Designing a small binder for a Rhabditida globin

The target is a globin domain-containing protein from Rhabditida.

Target sequence: MVNVDLLKKHASQYKLTRDTAGEYHKQLFTLHPEIAKYYDAEDIDPDSIPKAQKFIMLGQQELQFFFRLPDVVDNERQWRSALSSFKETFGDNNVPMSEFNKVTDAFLAAMQKNAGGVTPEQKKEWEELLAKAYADMKTWGWY

Starting binder: EELTEEEFREKDEREALKYAERAFKRFMRAIKNGASEDEISDAEINFLSLFVLFLELFIDDGNFEMIVEAFRFIAREAQ

Co-folded model of the target and the binder:
Amino acid sequence: MVNVDLLKKHASQYKLTRDTAGEYHKQLFTLHPEIAKYYDAEDIDPDSIPKAQKFIMLGQQELQFFFRLPDVVDNERQWRSALSSFKETFGDNNVPMSEFNKVTDAFLAAMQKNAGGVTPEQKKEWEELLAKAYADMKTWGWY
Amino acid sequence: EELTEEEFREKDEREALKYAERAFKRFMRAIKNGASEDEISDAEINFLSLFVLFLELFIDDGNFEMIVEAFRFIAREAQ
Repeated sequence: MVNVDLLKKHASQYKLTRDTAGEYHKQLFTLHPEIAKYYDAEDIDPDSIPKAQKFIMLGQQELQFFFRLPDVVDNERQWRSALSSFKETFGDNNVPMSEFNKVTDAFLAAMQKNAGGVTPEQKKEWEELLAKAYADMKTWGWY
Repeated sequence: EELTEEEFREKDEREALKYAERAFKRFMRAIKNGASEDEISDAEINFLSLFVLFLELFIDDGNFEMIVEAFRFIAREAQ
């Protein structure tokens, strides 16, 4: 069982503001440059991503979805609904669902920077939560 | 292609509006389709968060025309 209380507390440490909203996509494109093409960002220096309003808006949305997951993982209906919303944002940018498996290390890098760091236990529990999300979406046939 | 700083800013601001509008449409669809109370609340919070970020671009500069345009969009979509 994922330690949801640990993850809820960790998520609450991320002060999600205009200045921090773009960090997830900055890390995503730094660690996985091949994904930048889906966002029309392959020629943008990742250090510039947090200044772009597109990625401030997208980052606010994506980080809120990540932070919602610990709240809903124990409720199958809400879990499916939250993941459906997350999948919708990938579809809005024509990102294949197979790319979902690349989000964990980018998310953890954003948490490392803006959530006071990432302990080994926090890393393990986030990895388990996001692995469950990936596995459930695969079981449901979404990719 | 080279954009002036002003042209880049305008494109960037239109991108922000695009994502706020998408979030509002998702919120309206949740209401119209009779989604669960939790799904409607999540969509509402997501939209409001994005809308505040969008509005912040213009409030300090006094660019109320963009703010009025955004509220007109909301009014049309809420019908």

Every structure and every verdict on binding here comes from a computed prediction, and none from a measurement.

Would swapping Ala16→Glu in the binder be a gain or a loss for binding to the target?

Prediction: A loss. On the binder's first helix, Ala16 rests against target Met57. Glutamate keeps that contact, touches target Gln53 and forms a salt bridge with target Arg18. But binder Glu56 loses its own bridge to Arg18, and binder Asp12 loses its hydrogen bond to the Gln53 backbone, so the new pairing seems to come at its neighbours' expense. The parent, meaning the best design so far, remains the starting binder.

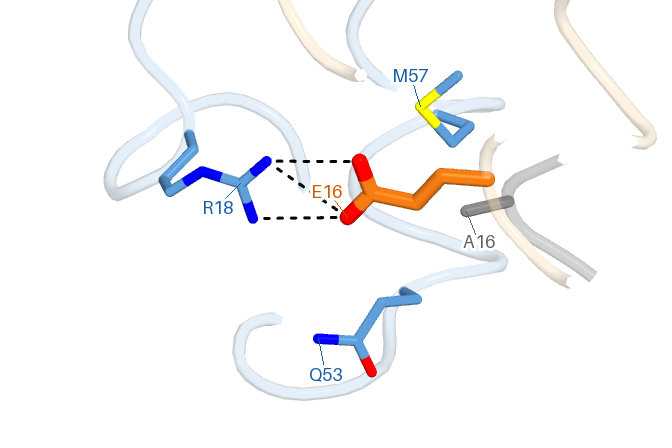
Ala16→Glu, with the old side chain in gray, the new one in orange, and target Arg18, Gln53 and Met57 in blue. Throughout, dashed lines are the polar contacts of just the one model drawn; the description keeps to bonds found in a majority of the models.

Is Ala16→Trp/Leu53→Phe harmful or helpful?

Prediction: Very harmful, apparently. In the parent, Ala16 and the second helix's Leu53 both meet target Met57, with Leu53 also lying against target Arg18 and Gln60. The mutant cannot be placed reliably on the target. Two aromatic rings may overcrowd this patch, though their effects cannot be separated.

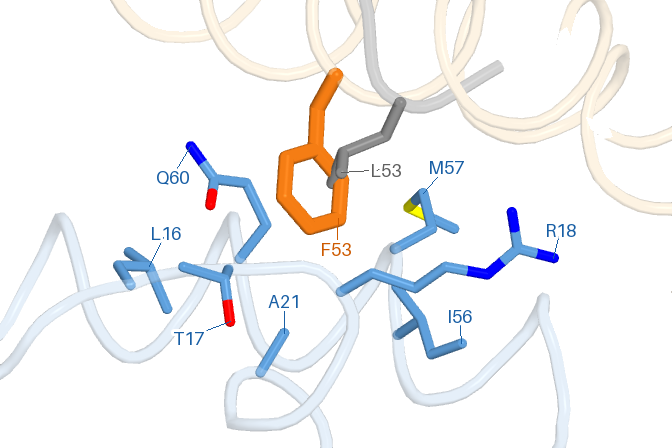
Leu53→Phe beside target Arg18, Ile56, Met57 and Gln60.

Does Ala16→Ile/Arg26→His make this a better binder?

Prediction: No, a far worse one. No dependable binding arrangement emerges. Isoleucine adds branched bulk where alanine met target Met57, while histidine, shorter and mostly uncharged, is a poor substitute for Arg26 in its salt bridge to target Glu88. Either change to the first helix could be responsible.

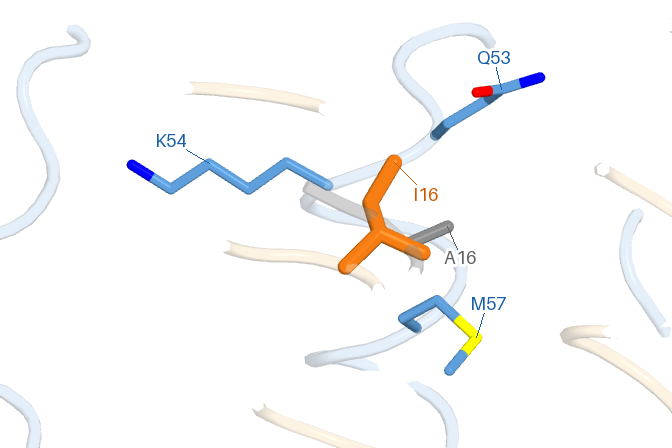
Ala16→Ile near target Gln53, Lys54 and Met57.

What does Asp12→Met/Glu56→Arg do to the interaction with the target?

Prediction: It loosens the interaction greatly. The parent's Asp12 hydrogen-bonds to the backbone of target Gln53, and its Glu56 pairs with target Arg18. Methionine is ill suited to that hydrogen bond, and arginine would set like charges together. Both explanations are inferences, since the mutant's position on the target is uncertain.

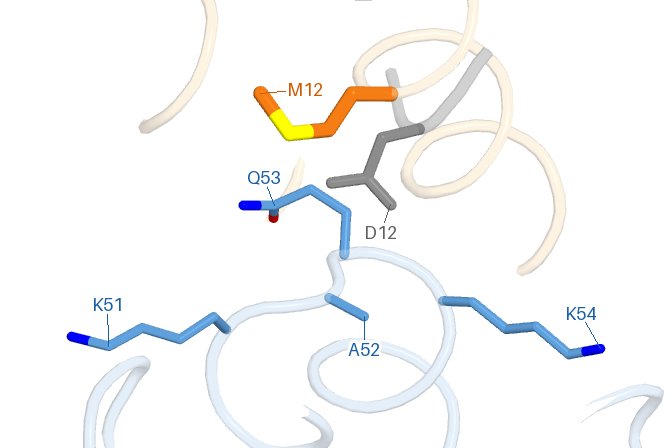
Asp12→Met, with the mutant laid onto the parent's pose, near target Ala52, Gln53 and Lys54.

Would Leu50→Ile be a gain or a loss for binding?

Prediction: Neither one. On the second helix, isoleucine keeps leucine's contacts with target Met57 and Gln60 and adds target Gln61. Elsewhere, polar contacts appear while some packing disappears. The site seems to accept either shape of this medium-sized hydrophobic side chain, and the parent keeps leucine.

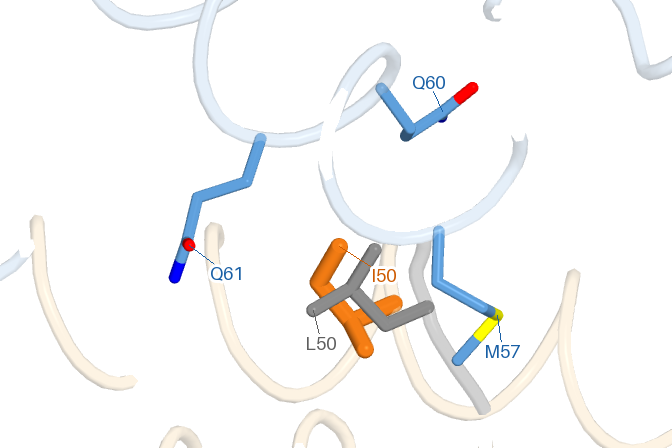
Leu50→Ile beside target Met57, Gln60 and Gln61.

Is Ala20→Arg/Arg26→Met harmful or helpful?

Prediction: Harmful, apparently, and by a wide margin. Binder Ala20 only grazes target Met57, so arginine brings a long, charged chain toward a hydrophobic residue. Methionine at 26 gives up the charge that paired with target Glu88. Either could matter, but there is no trustworthy model of this complex to inspect.

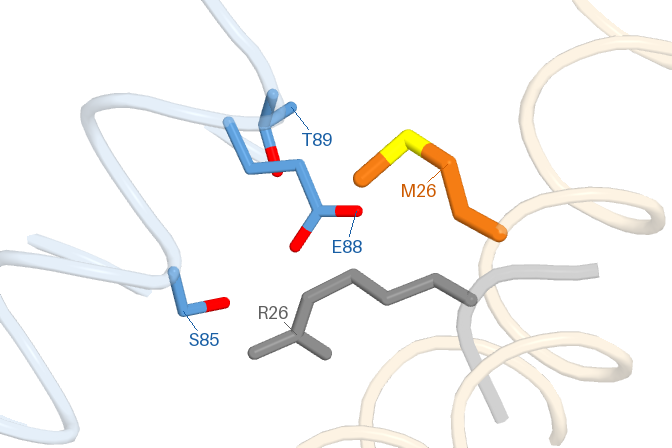
Arg26→Met near target Ser85, Glu88 and Thr89.

Does Glu15→Asp/Phe54→Asp make this a better binder?

Prediction: No, a worse one. Binder position 15 just brushes target Lys54 with either acid. Binder Phe54 lightly touches target Arg18 and Met57, whereas aspartate there bridges to Arg18 and hydrogen-bonds to target Gln53. Meanwhile, binder Tyr19 slips off Met57, and binder Ser49 and Leu50 lose packing against target Gln60. The new polar bonds may not repay the lost packing.

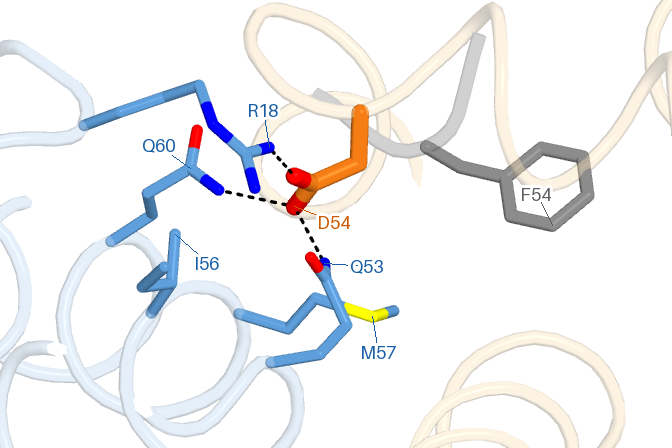
Phe54→Asp among target Arg18, Gln53 and Met57.

What does Glu39→Lys do to the interaction?

Prediction: It tightens the interaction greatly. Near the start of the binder's second helix, Glu39 hydrogen-bonds to target Ser81. Lysine instead bonds to target Ser84 and forms a salt bridge with target Glu88. Reversing the charge probably turns repulsion from that acid into attraction. This mutant becomes the parent.

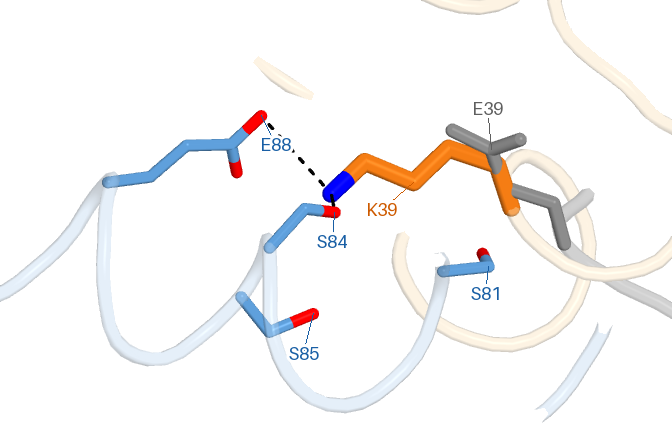
Glu39→Lys beside target Ser81, Ser84 and Glu88.

Would Asp12→Tyr be a gain or a loss?

Prediction: A loss. Tyrosine lies against target Lys54 and Phe55 and hydrogen-bonds to the backbone of target Asp40, but abandons aspartate's bond to the backbone of target Gln53. Binder Ala16 and Tyr19 also lose some packing. The small acid appears to seat the first helix better than the ring does.

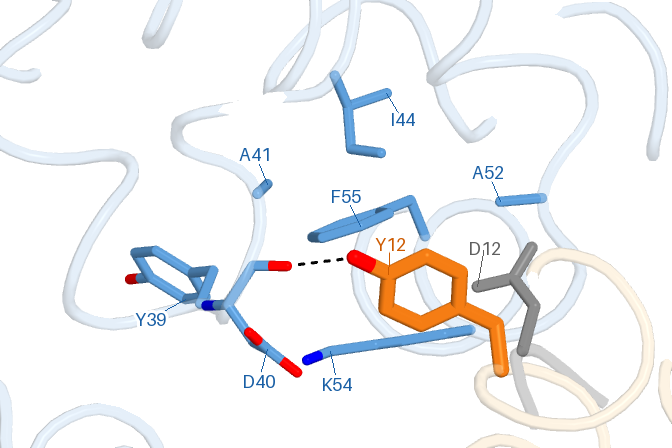
Asp12→Tyr, with the parent laid onto the mutant's pose, near target Asp40, Lys54 and Phe55.

Is Ala20→Trp/Asn46→His harmful or helpful?

Prediction: Very harmful, apparently. Tryptophan presses against target Met57. On the second helix, histidine stays against target Gln61 and Phe65, trading asparagine's hydrogen bond to target Gln64 for one to Gln61. Binder Ala16, Tyr19 and Asp38 all lose packing. Added bulk may shift the helices, though the contacts do not fully explain so large a drop.

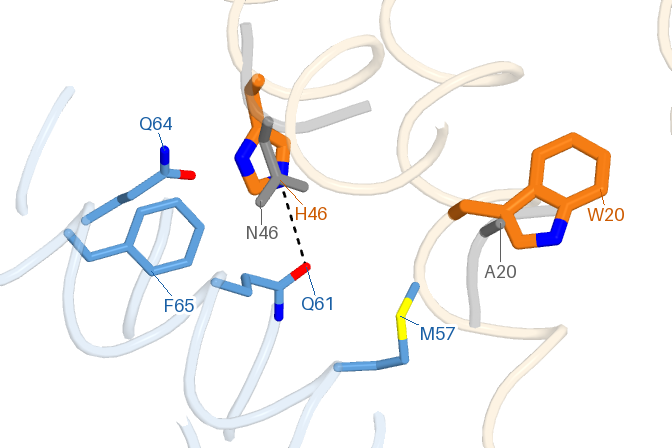
Ala20→Trp/Asn46→His with target Met57, Gln61, Gln64 and Phe65.

Does Arg26→Asn make this a better binder?

Prediction: No, it's about the same. Binder Arg26 forms salt bridges with target Glu88 and Asp92, while asparagine scarcely reaches Asp92. The swap may cost so little because binder Lys39 and Arg22 already pair with those acids. The parent keeps Arg26.

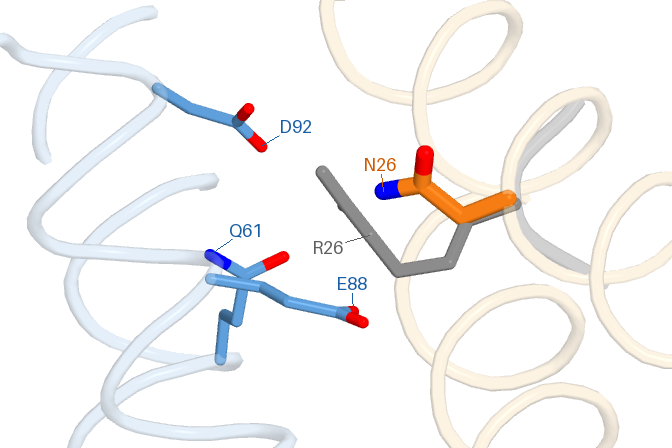
Arg26→Asn near target Gln61, Glu88 and Asp92.

What does Glu65→Ala do to the interaction?

Prediction: Nothing notable; the interaction holds. Position 65 is on the binder's third helix, and neither side chain makes lasting contact with the target, which probably explains the indifference. The swap is not kept.

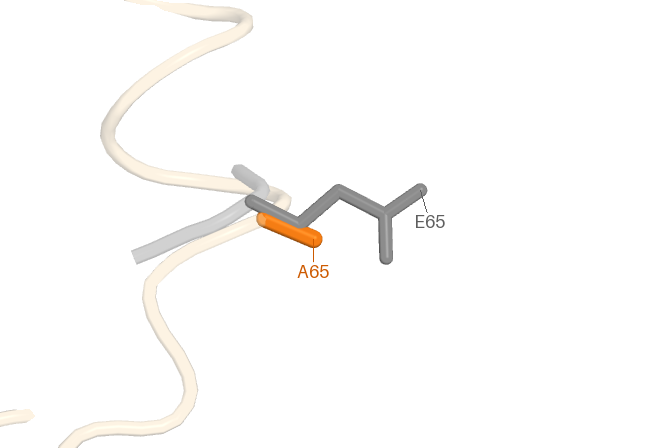
Glu65→Ala, with no target residue close enough to draw.

Would Glu15→Asn/Arg22→Asp be a gain or a loss?

Prediction: A loss. Asparagine still rests on target Lys54, though without glutamate's complementary charge. Farther along the first helix, Arg22 had bridged to target Asp92, and aspartate falls out of contact. Binder Arg26 also loses its bridge to target Glu88. Bringing an acid toward this acidic patch is a plausible cause, but either swap may contribute.

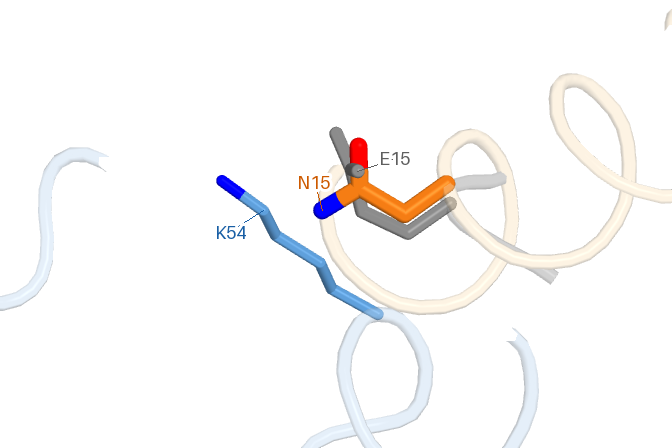
Glu15→Asn beside target Lys54.

Is Glu15→Tyr harmful or helpful?

Prediction: Harmful, apparently. Both side chains lean on target Lys54. With tyrosine, binder Leu50 gains contact with target Gln61, but binder Ala16 parts from target Gln53 and binder Leu57 from target Arg18. The ring may nudge the binder out of place, although the contacts give no clear cause.

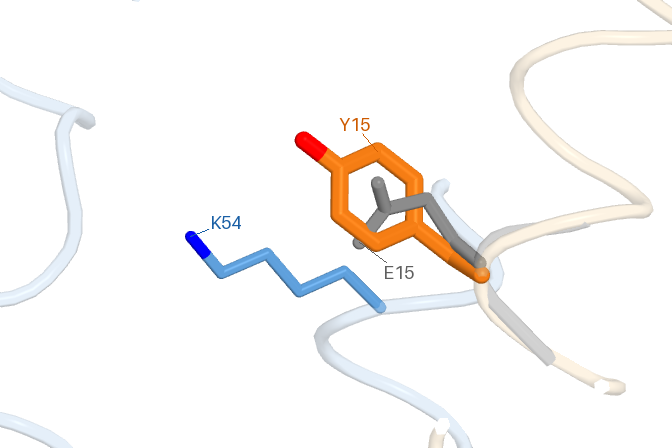
Glu15→Tyr beside target Lys54.

Does Arg22→His/Leu57→Arg make this a better binder?

Prediction: No, a much worse one. Histidine replaces the salt bridge to target Asp92 with a hydrogen bond. On the second helix, Leu57 had nestled against target Arg18 and Gln53, and arginine retains only Gln53. Binder Asp38 also lets go of target Gln78. Repulsion from Arg18 is a reasonable suspect, though neither swap is tested alone.

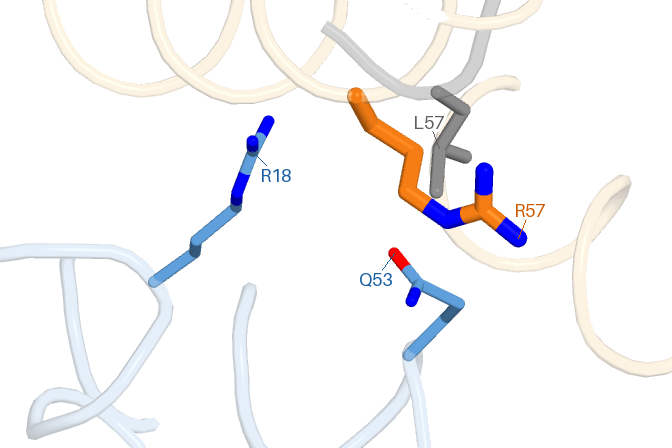
Leu57→Arg near target Arg18 and Gln53.

What does Glu15→Gly/Arg22→Leu do to the interaction?

Prediction: It tightens the interaction. Glycine all but leaves target Lys54, and leucine touches target Asp92 without a salt bridge. Some contacts fade elsewhere, but binder Phe8 now meets target Ile44, and binder Asp12 adds contact with target Ala52 and a hydrogen bond to the Lys54 backbone. The first helix may settle more comfortably. Similar contacts appear in poorer mutants, however, so the cause is uncertain and neither swap earns sole credit. Both join Lys39 in the new parent.

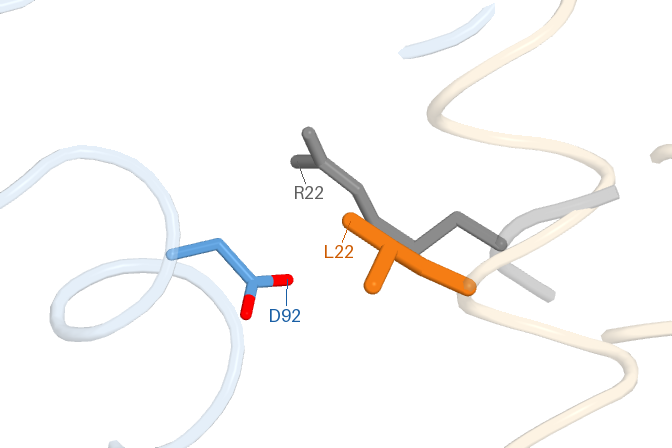
Arg22→Leu beside target Asp92.

Would Arg26→Asn/Asn63→Asp be a gain or a loss?

Prediction: A loss. Asparagine at 26 again gives up the bridges to target Glu88 and Asp92, while position 63, in a binder loop, has no sustained target contact either way. Arg26→Asn was tolerated earlier, so Arg26 may matter more now that binder Arg22 is gone. An effect of the added charge at 63 cannot be excluded.

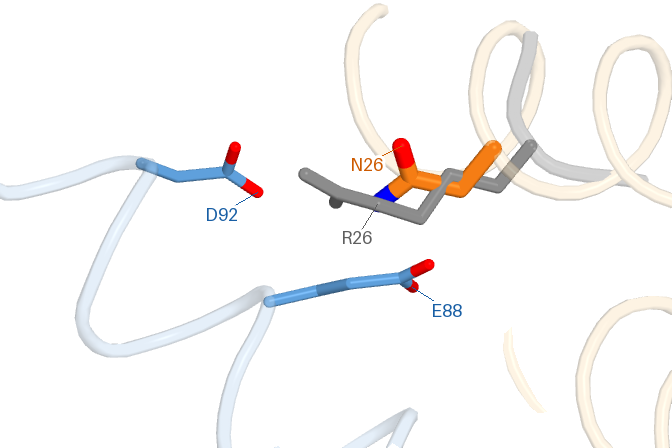
Arg26→Asn near target Glu88 and Asp92.

Is Phe27→Tyr harmful or helpful?

Prediction: Neither, apparently. Although it sits next to Arg26 on the binder's first helix, neither ring consistently touches the target. The added hydroxyl seems to offer the interface nothing, and the parent is unchanged.

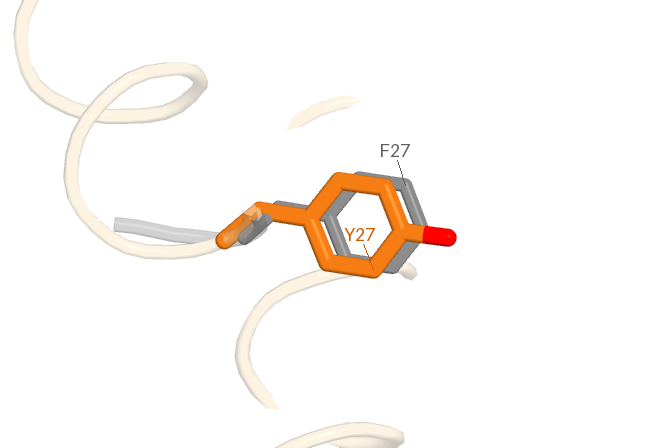
Phe27→Tyr, with no target residue near enough to show.

Does Phe58→Tyr make this a better binder?

Prediction: No, a far worse one. On the second helix, Phe58 sits against target Gln53, which tyrosine hardly touches. Binder Ala16 regains contact with target Met57, but binder Phe54 loses it, and the hydrogen bonds from binder Tyr19 to target Asn93 and from binder Ser49 to target Gln60 break. The hydroxyl may fit poorly here and disturb how both helices sit.

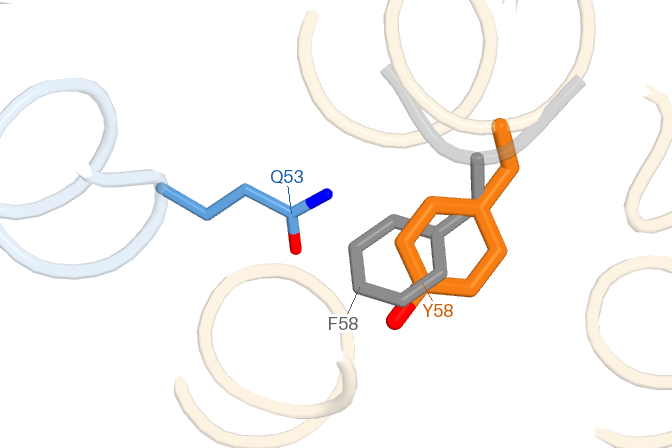
Phe58→Tyr beside target Gln53.

The best design overall carries Glu15→Gly/Arg22→Leu/Glu39→Lys. It is predicted to bind far better than the starting binder, and its interface is modelled with confidence.

Final binder: EELTEEEFREKDERGALKYAELAFKRFMRAIKNGASEDKISDAEINFLSLFVLFLELFIDDGNFEMIVEAFRFIAREAQ

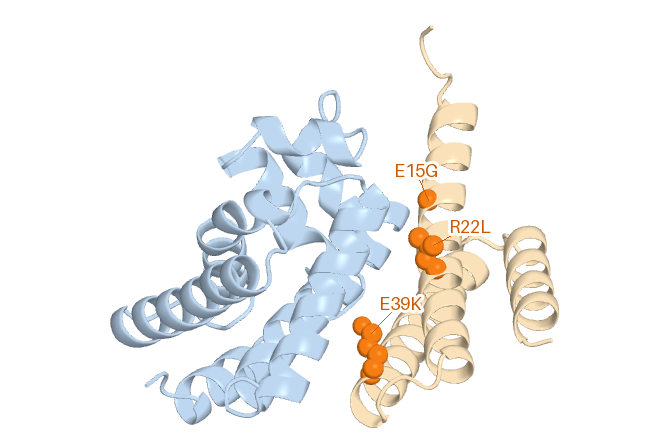
The whole final complex, with the target in pale blue, the binder in pale orange, and the changes Glu15→Gly/Arg22→Leu/Glu39→Lys as orange spheres.

So what does this target want? The predictions favor a hydrophobic centre built from the binder's first two helices. Binder Tyr19, Leu50, Leu53, Phe54 and Leu57 gather around target Met57, with binder Phe58 against target Gln53. Position 50 accepts isoleucine, but 58 strongly prefers phenylalanine to tyrosine. Alanine is the safer choice at 16 and 20, since every mutant that enlarges them fares worse, though most carry a second swap.

Around that centre, the predictions favor complementary charge. Target Glu88 and Asp92 call for positive partners: binder Lys39 gives the clearest predicted gain, and binder Arg26 looks worth keeping when position 22 is leucine. Target Arg18 pairs with binder Glu56 and Asp60, and mutants that include arginine at 56 or 57 do badly. Binder Asp38 and Asp42 likewise meet target Arg77 and Arg68, though neither is swapped here.

The modelled hydrogen bonds favor small polar side chains, with binder Asp12 holding the target backbone at Gln53 and Lys54, and binder Asn46 and Ser49 meeting target Gln60, Gln61 and Gln64. Binder Gly15 and Leu22 are supported only as a pair. Avoid extra bulk around target Met57, like charges facing each other, and new polar bonds that cost existing packing: a mutant can gain a salt bridge and still be predicted to bind more weakly.